The target is an ArsR family transcriptional regulator from Halobellus.

Target sequence: MGDSRDESVPFDRSSGIEKPQQLRNDQVYRGLGSTRRRRLLHVLRERQECTVDELAGALAQWDDAGGERSTDEQKRVQIKLVHTDLPLLAEAGIVGYDRESEIVRSEPLHPLLDAVISRSVDPDTAP

Starting nanobody, numbered sequentially along the chain: QVQLVESGGGLVQVGGSLRLSCVVSGSILGLWFIGWYRQAPGKRREMVADISYNGRTKYAGSVKGRFTISRDNAKKTSYLQMNNVKPEDTGVYYCRLLLPRTYWGQGTQVTVSS

In silico complex, binder last:
Amino acid sequence: MGDSRDESVPFDRSSGIEKPQQLRNDQVYRGLGSTRRRRLLHVLRERQECTVDELAGALAQWDDAGGERSTDEQKRVQIKLVHTDLPLLAEAGIVGYDRESEIVRSEPLHPLLDAVISRSVDPDTAP
Amino acid sequence: QVQLVESGGGLVQVGGSLRLSCVVSGSILGLWFIGWYRQAPGKRREMVADISYNGRTKYAGSVKGRFTISRDNAKKTSYLQMNNVKPEDTGVYYCRLLLPRTYWGQGTQVTVSS
Repeated sequence: MGDSRDESVPFDRSSGIEKPQQLRNDQVYRGLGSTRRRRLLHVLRERQECTVDELAGALAQWDDAGGERSTDEQKRVQIKLVHTDLPLLAEAGIVGYDRESEIVRSEPLHPLLDAVISRSVDPDTAP
Repeated sequence: QVQLVESGGGLVQVGGSLRLSCVVSGSILGLWFIGWYRQAPGKRREMVADISYNGRTKYAGSVKGRFTISRDNAKKTSYLQMNNVKPEDTGVYYCRLLLPRTYWGQGTQVTVSS
């Protein structure tokens, strides 16, 4: 039985050492199985912390395919983030998501997973 | 084609102020994360400040309280207000558009003299 329930939420207690369970956690791989979620994680890891609105905006204009970025597209992305992506990533333990403040935080990630995210979304390596 | 052009660099005395501008041109909507980096002679390029479309900012510890980053989305411009400058602020200042792709400006020289 873990006793971490009573500890204050210090960010540094899990830093530096990859979480030993991440590479064996099916939820982590489900989280990484979507291009949108990998892009989300890339933005978040560069910033460490974003609002949901910031993430939705970044994702909505990612491909620049629209050239016509609109409030409607950002709202559609935000709905997917709030109802699907962020809960899934938070359950996997790879983001912190506070629904009340709408703040999303990067959690420490195993270097191999970090590399997968970077390689799969890097504009310099995308076709 | 996206281009970033910095301006406003120059010579400034220790304790003085200088305002840098970065104008983004080209067919890109939204400047979600735009930032300023600097490179002193013989050193690697380091982050100074960045700002999101919504105005959220981050600063390097060495410039907190002295530098202020801002943006004008209508003009596609970011500003870096440098106050109380120090000799260690000398260097070439680059603006960077981070997402969806990384774009860099050509840089503007800031020289702090005593």

All structures and outcomes described here are computational predictions, and none has been tested by experiment.

In the first round, the F33→L variant is set against the starting design, which serves as the baseline, and its predicted binding is inferior. The binder's F33, in CDR1, rests against V43 and R47 on a target helix, whereas the leucine variant cannot be placed on the target with confidence. Leucine is also hydrophobic, so the loss suggests that this surface needs the size or flat face of an aromatic ring.

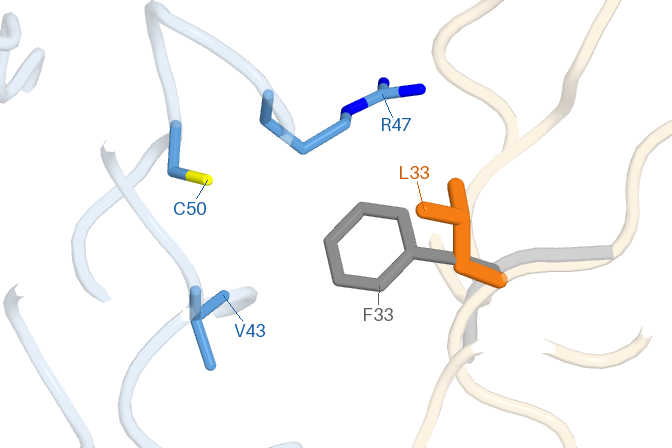
F33→L is laid onto the earlier design's pose beside target V43, R47 and C50, with the old side chain in gray, the new one in orange and the target's residues in blue. Dashes in these pictures mark polar contacts in a single prediction; the text follows the consensus of the predictions, so the two can differ.

With L29→K, the binder is predicted to hold the target far more firmly. This CDR1 leucine lies against E68 and R69 in a target loop, while the lysine only grazes target G66. The binder also moves: its L31 meets target G57 and its Y53 forms a hydrogen bond to target D53, although its W32 leaves target Q61. A charged side chain may suit this polar loop better than leucine, but the lysine's own contacts do not explain so large a gain. L29→K enters the baseline.

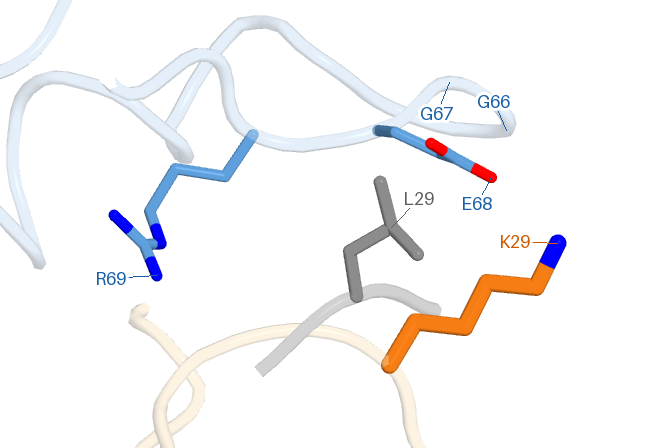
L29→K is shown beside target G66, G67, E68 and R69.

What P100→S + T102→K produces in the prediction is weaker binding. In CDR3, the proline rests on target W62 and the threonine lightly brushes target H42 and E46. Both new residues instead form hydrogen bonds to target D124, the lysine through its backbone. The binder shifts, and among the contacts lost is a hydrogen bond from its R96 to the backbone of target E46. Polar contacts near the end of the target chain may be a poor exchange for a rigid proline against tryptophan, though the two replacements cannot be judged separately.

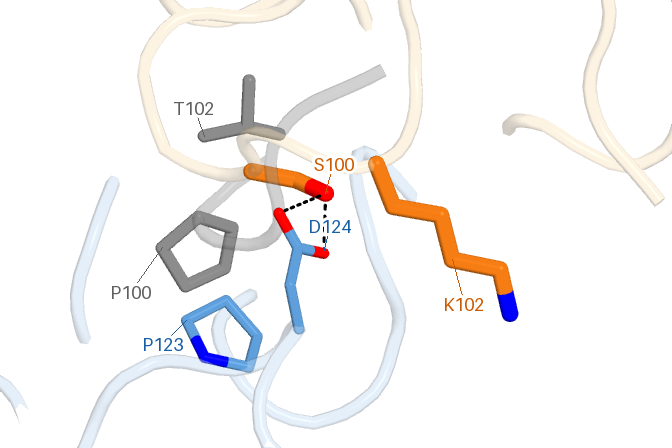
P100→S + T102→K is shown near target P123 and D124, with the old binder laid onto the new pose.

Compared with the baseline, R101→L has inferior predicted binding. The CDR3 arginine makes only marginal contact with target D122, and the leucine settles against target P123. As the pose changes, binder W32 gains contacts, but binder K58 and R96 lose hydrogen bonds to the backbones of target E49 and E46, respectively. A positive charge plausibly suits this acidic end of the target better than a hydrocarbon does.

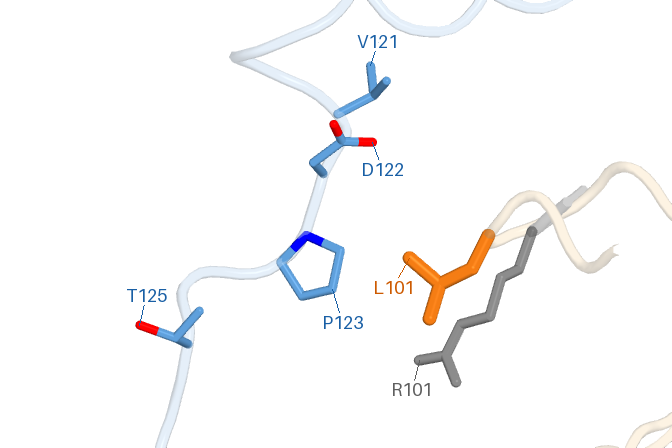
R101→L is shown beside target V121, D122, P123 and T125.

With K29→F + R56→Y, the binder is expected to grip the target far less firmly, and no reliable complex emerges. Binder K29 contributes little direct contact, but R56, in CDR2, lies against target T51 and forms salt bridges with target E49 and E54, despite the nearby positive charge of target R47. Tyrosine cannot form those bridges, and phenylalanine puts a hydrophobic residue back at position 29. Either change could be responsible.

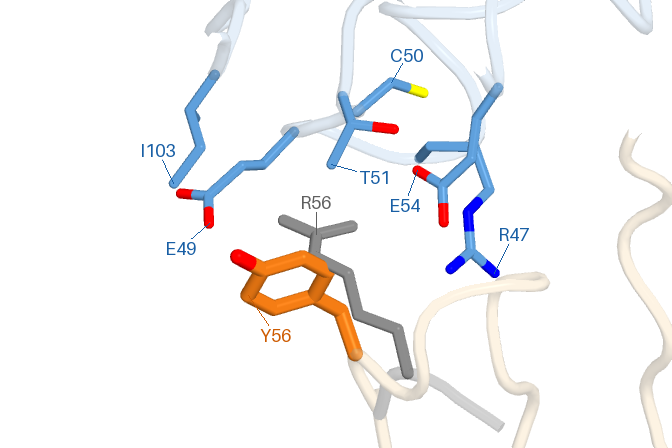
R56→Y is shown with target R47, E49, C50, T51, E54 and I103.

D50→G yields far weaker predicted binding. The CDR2 aspartate forms a salt bridge with target R47, and with glycine the binder has no dependable position on the target. Because the replacement is made alone, it shows that the prediction depends heavily on this side chain, most likely as the partner of that arginine.

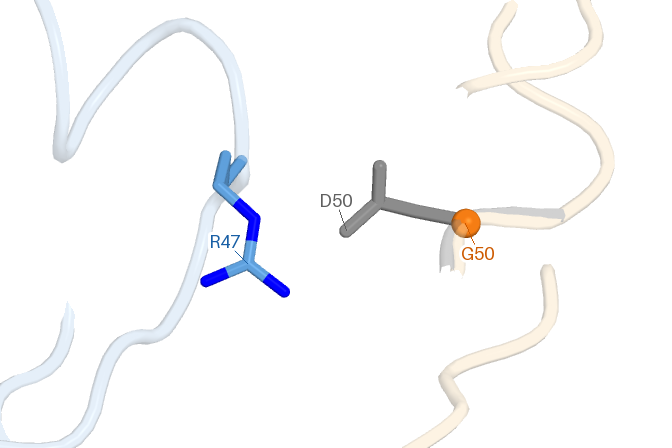
D50→G is laid onto the earlier design's pose beside target R47.

The G30→F + D50→S variant is measured against the baseline in the model, and its predicted binding is inferior. Where the CDR1 glycine scarcely reaches target Q61, phenylalanine forms a backbone hydrogen bond to it and leans on target R69. Serine reduces the salt bridge with target R47 to a hydrogen bond. In the shifted pose, binder I28 and W32 gain contacts, while L31 and Y53 lose some. Serine may preserve part of aspartate's role, since the complex remains defined, but the accompanying phenylalanine leaves this uncertain.

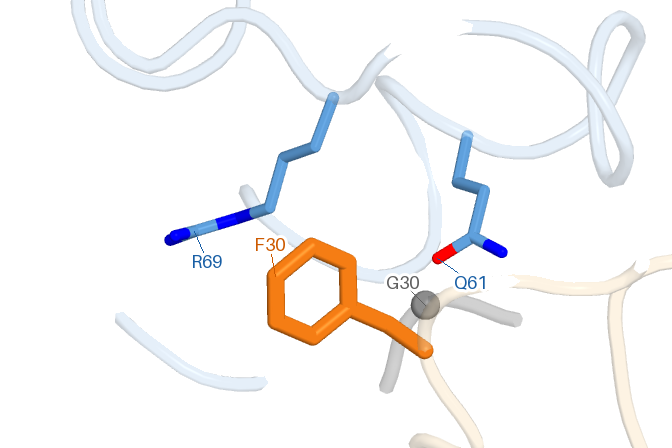
G30→F is shown beside target Q61 and R69.

With R56→M, the computed hold on the target is far looser, and the binder's placement becomes uncertain. Methionine is long and flexible like arginine, but it offers neither a charge nor a hydrogen bond donor to target E49 and E54. Filling the space beside target T51 therefore appears to be insufficient.

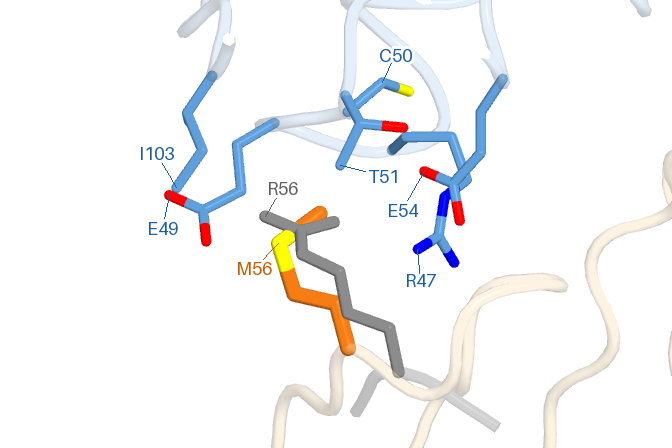
R56→M is shown with target R47, E49, C50, T51, E54 and I103.

What G30→N + Y53→L produces is tighter predicted binding. Asparagine turns the glycine's faint contact with target Q61 into hydrogen bonds from both backbone and side chain. In CDR2, leucine gives up the tyrosine's hydrogen bond to target D53 and its contact with target E54, and finds no consistent partner. Binder W32 now lies along the target helix at E54, G57 and A58, while binder L31 leaves target G57 and binder K58 loses its hydrogen bond to the backbone of target E49. The new polar contacts and the seating of the tryptophan could both contribute, and neither replacement can be credited alone. Both join the baseline.

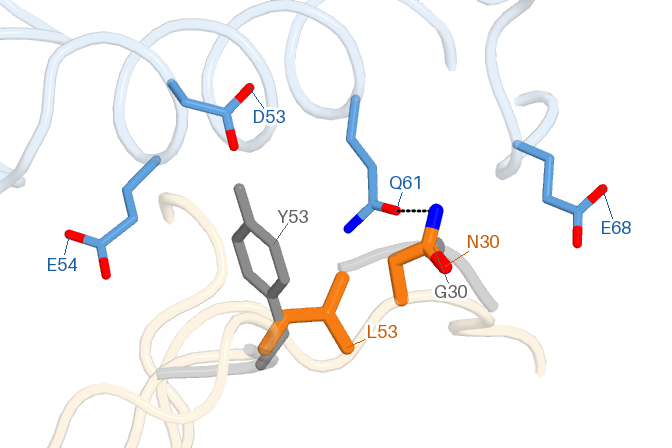
G30→N + Y53→L is shown with target D53, E54, Q61 and E68.

Set against this new baseline, F33→D + P100→F is far inferior in predicted binding and gives no credible pose. Binder F33 now contacts target V43, R47, C50, E54 and A58, so aspartate would put a negative charge into a partly hydrophobic site next to a glutamate. Phenylalanine at position 100 may also crowd target W62, where the compact proline sits. The result agrees with the earlier sensitivity of position 33, without isolating it.

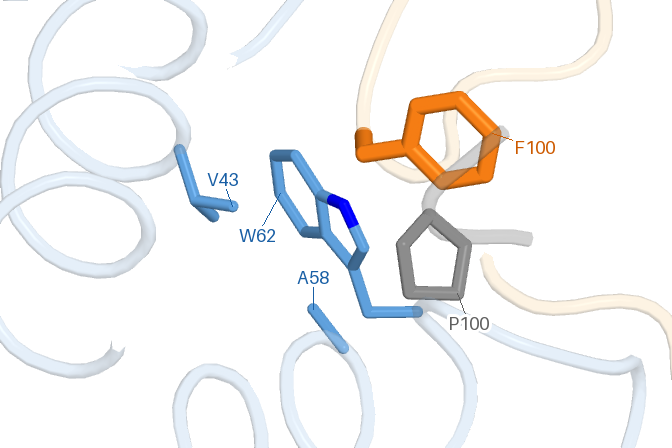
P100→F is shown beside target V43, A58 and W62.

With N30→L + D50→L, the binder is predicted to hold the target much less firmly, and its position is unresolved. Leucine side chains can reproduce neither the asparagine's side-chain hydrogen bond to target Q61 nor the aspartate's salt bridge to target R47. Given the effect of D50→G, the second loss might be enough by itself.

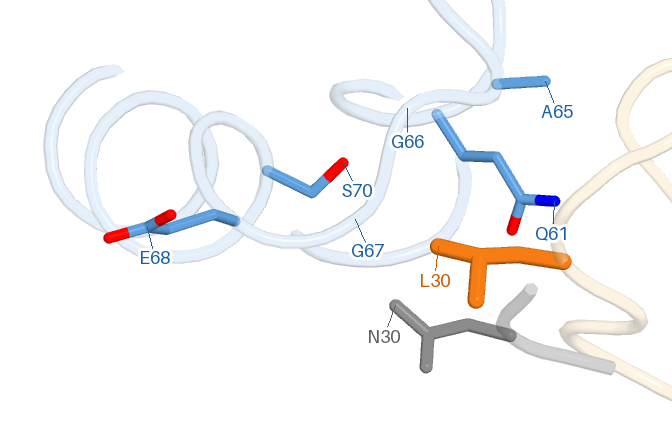
N30→L is shown with target Q61, A65, G66, G67, E68 and S70.

D50→K + R56→Y leads to far weaker modelled binding, again without a trustworthy complex. Lysine would face target R47 with a like charge, while tyrosine removes the salt bridges to target E49 and E54. The pair thus disrupts the charge complementarity of CDR2 at two points, and their separate costs are unknown.

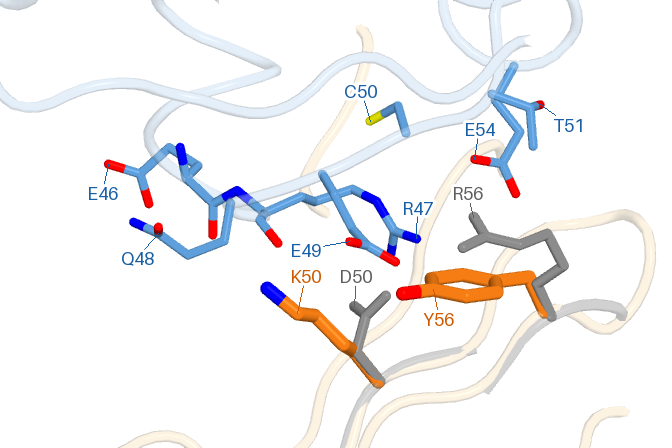
D50→K + R56→Y is laid onto the earlier design's pose beside target residues E46 to T51 and E54.

When D50→E + N54→F is compared with the baseline, its predicted binding is far inferior, and no pose is well supported. Glutamate keeps the negative charge that pairs with target R47 but carries it one carbon farther out. Phenylalanine removes the hydrogen bond from binder N54, in CDR2, to target D53. The salt bridge may require aspartate's shorter reach, or the ring may be unsuited to its acidic neighbours on the target.

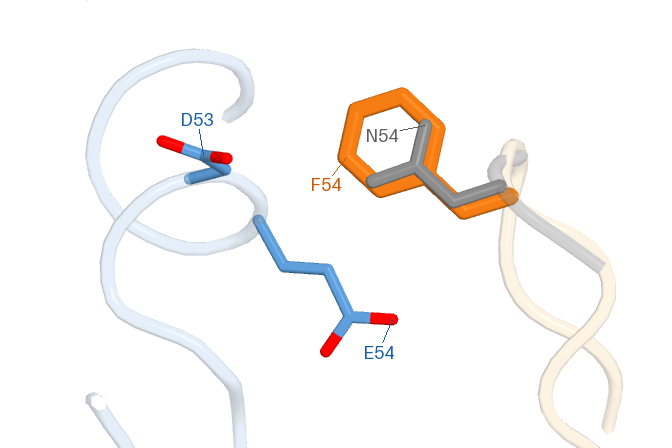
N54→F is shown beside target D53 and E54.

With R56→N, the binder is predicted to hold the target about as firmly, and the baseline keeps its arginine. Asparagine exchanges both salt bridges and the contact with target T51 for a hydrogen bond to target E54, but it also removes the like charge near target R47. Taken with the methionine result, obtained on an earlier baseline, this suggests that a suitable polar partner for target E54 matters more than positive charge itself.

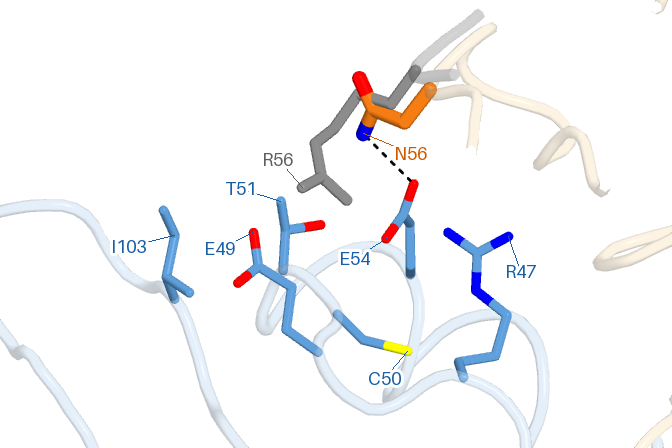
R56→N is shown with target R47, E49, C50, T51, E54 and I103.

What K58→I produces is tighter binding in the prediction. The CDR2 lysine donates a hydrogen bond to the backbone of target R47, whereas isoleucine sits against target R47 and E49. It may fit the hydrocarbon portions of those side chains while removing a positive charge near the arginine. In CDR1, binder K29 gains a backbone-to-backbone hydrogen bond with target A65 and contact with target G66. Binder N30 reaches target R69 but loses its backbone hydrogen bond to target Q61. K58→I is retained.

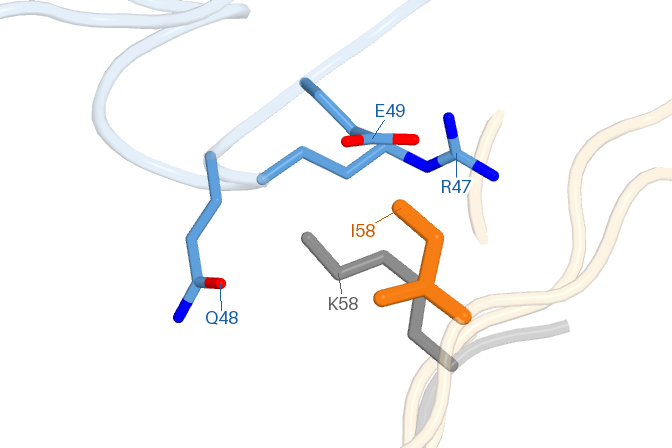
K58→I is shown beside target R47, Q48 and E49.

The best design overall carries L29→K + G30→N + Y53→L + K58→I. Its interface is modelled with confidence, and its predicted binding is far stronger than that of the starting nanobody.

Final sequence: QVQLVESGGGLVQVGGSLRLSCVVSGSIKNLWFIGWYRQAPGKRREMVADISLNGRTIYAGSVKGRFTISRDNAKKTSYLQMNNVKPEDTGVYYCRLLLPRTYWGQGTQVTVSS

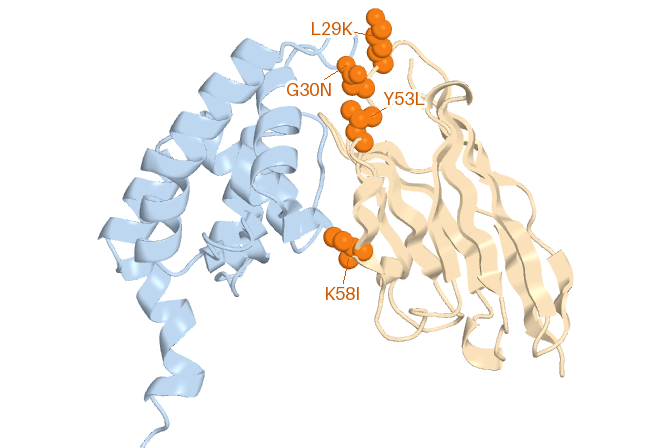
The whole final complex is shown with the target in pale blue, the binder in pale orange and the side chains that differ from the start as orange spheres.

The predictions favor a binder built around target R47 and E54. They call for aspartate at binder position 50 to pair with R47, an aromatic ring at 33 to cover the surface around V43 and R47, arginine or asparagine at 56 to engage E54, and isoleucine at 58 against R47 and E49. In CDR1, they favor lysine at 29, which forms a salt bridge with target E68 in the final complex. They also favor asparagine at 30 facing target Q61, though it is tested only together with leucine at 53, and the best design keeps W32 along the neighbouring target helix. In CDR3, the favored design retains R96 against target E46, P100 against target W62 and R101 in a salt bridge with target D124. The predictions argue against shrinking the binder's F33, removing the side chain of its D50, and placing a nonpolar residue at 56 or 101, where the target presents acidic groups.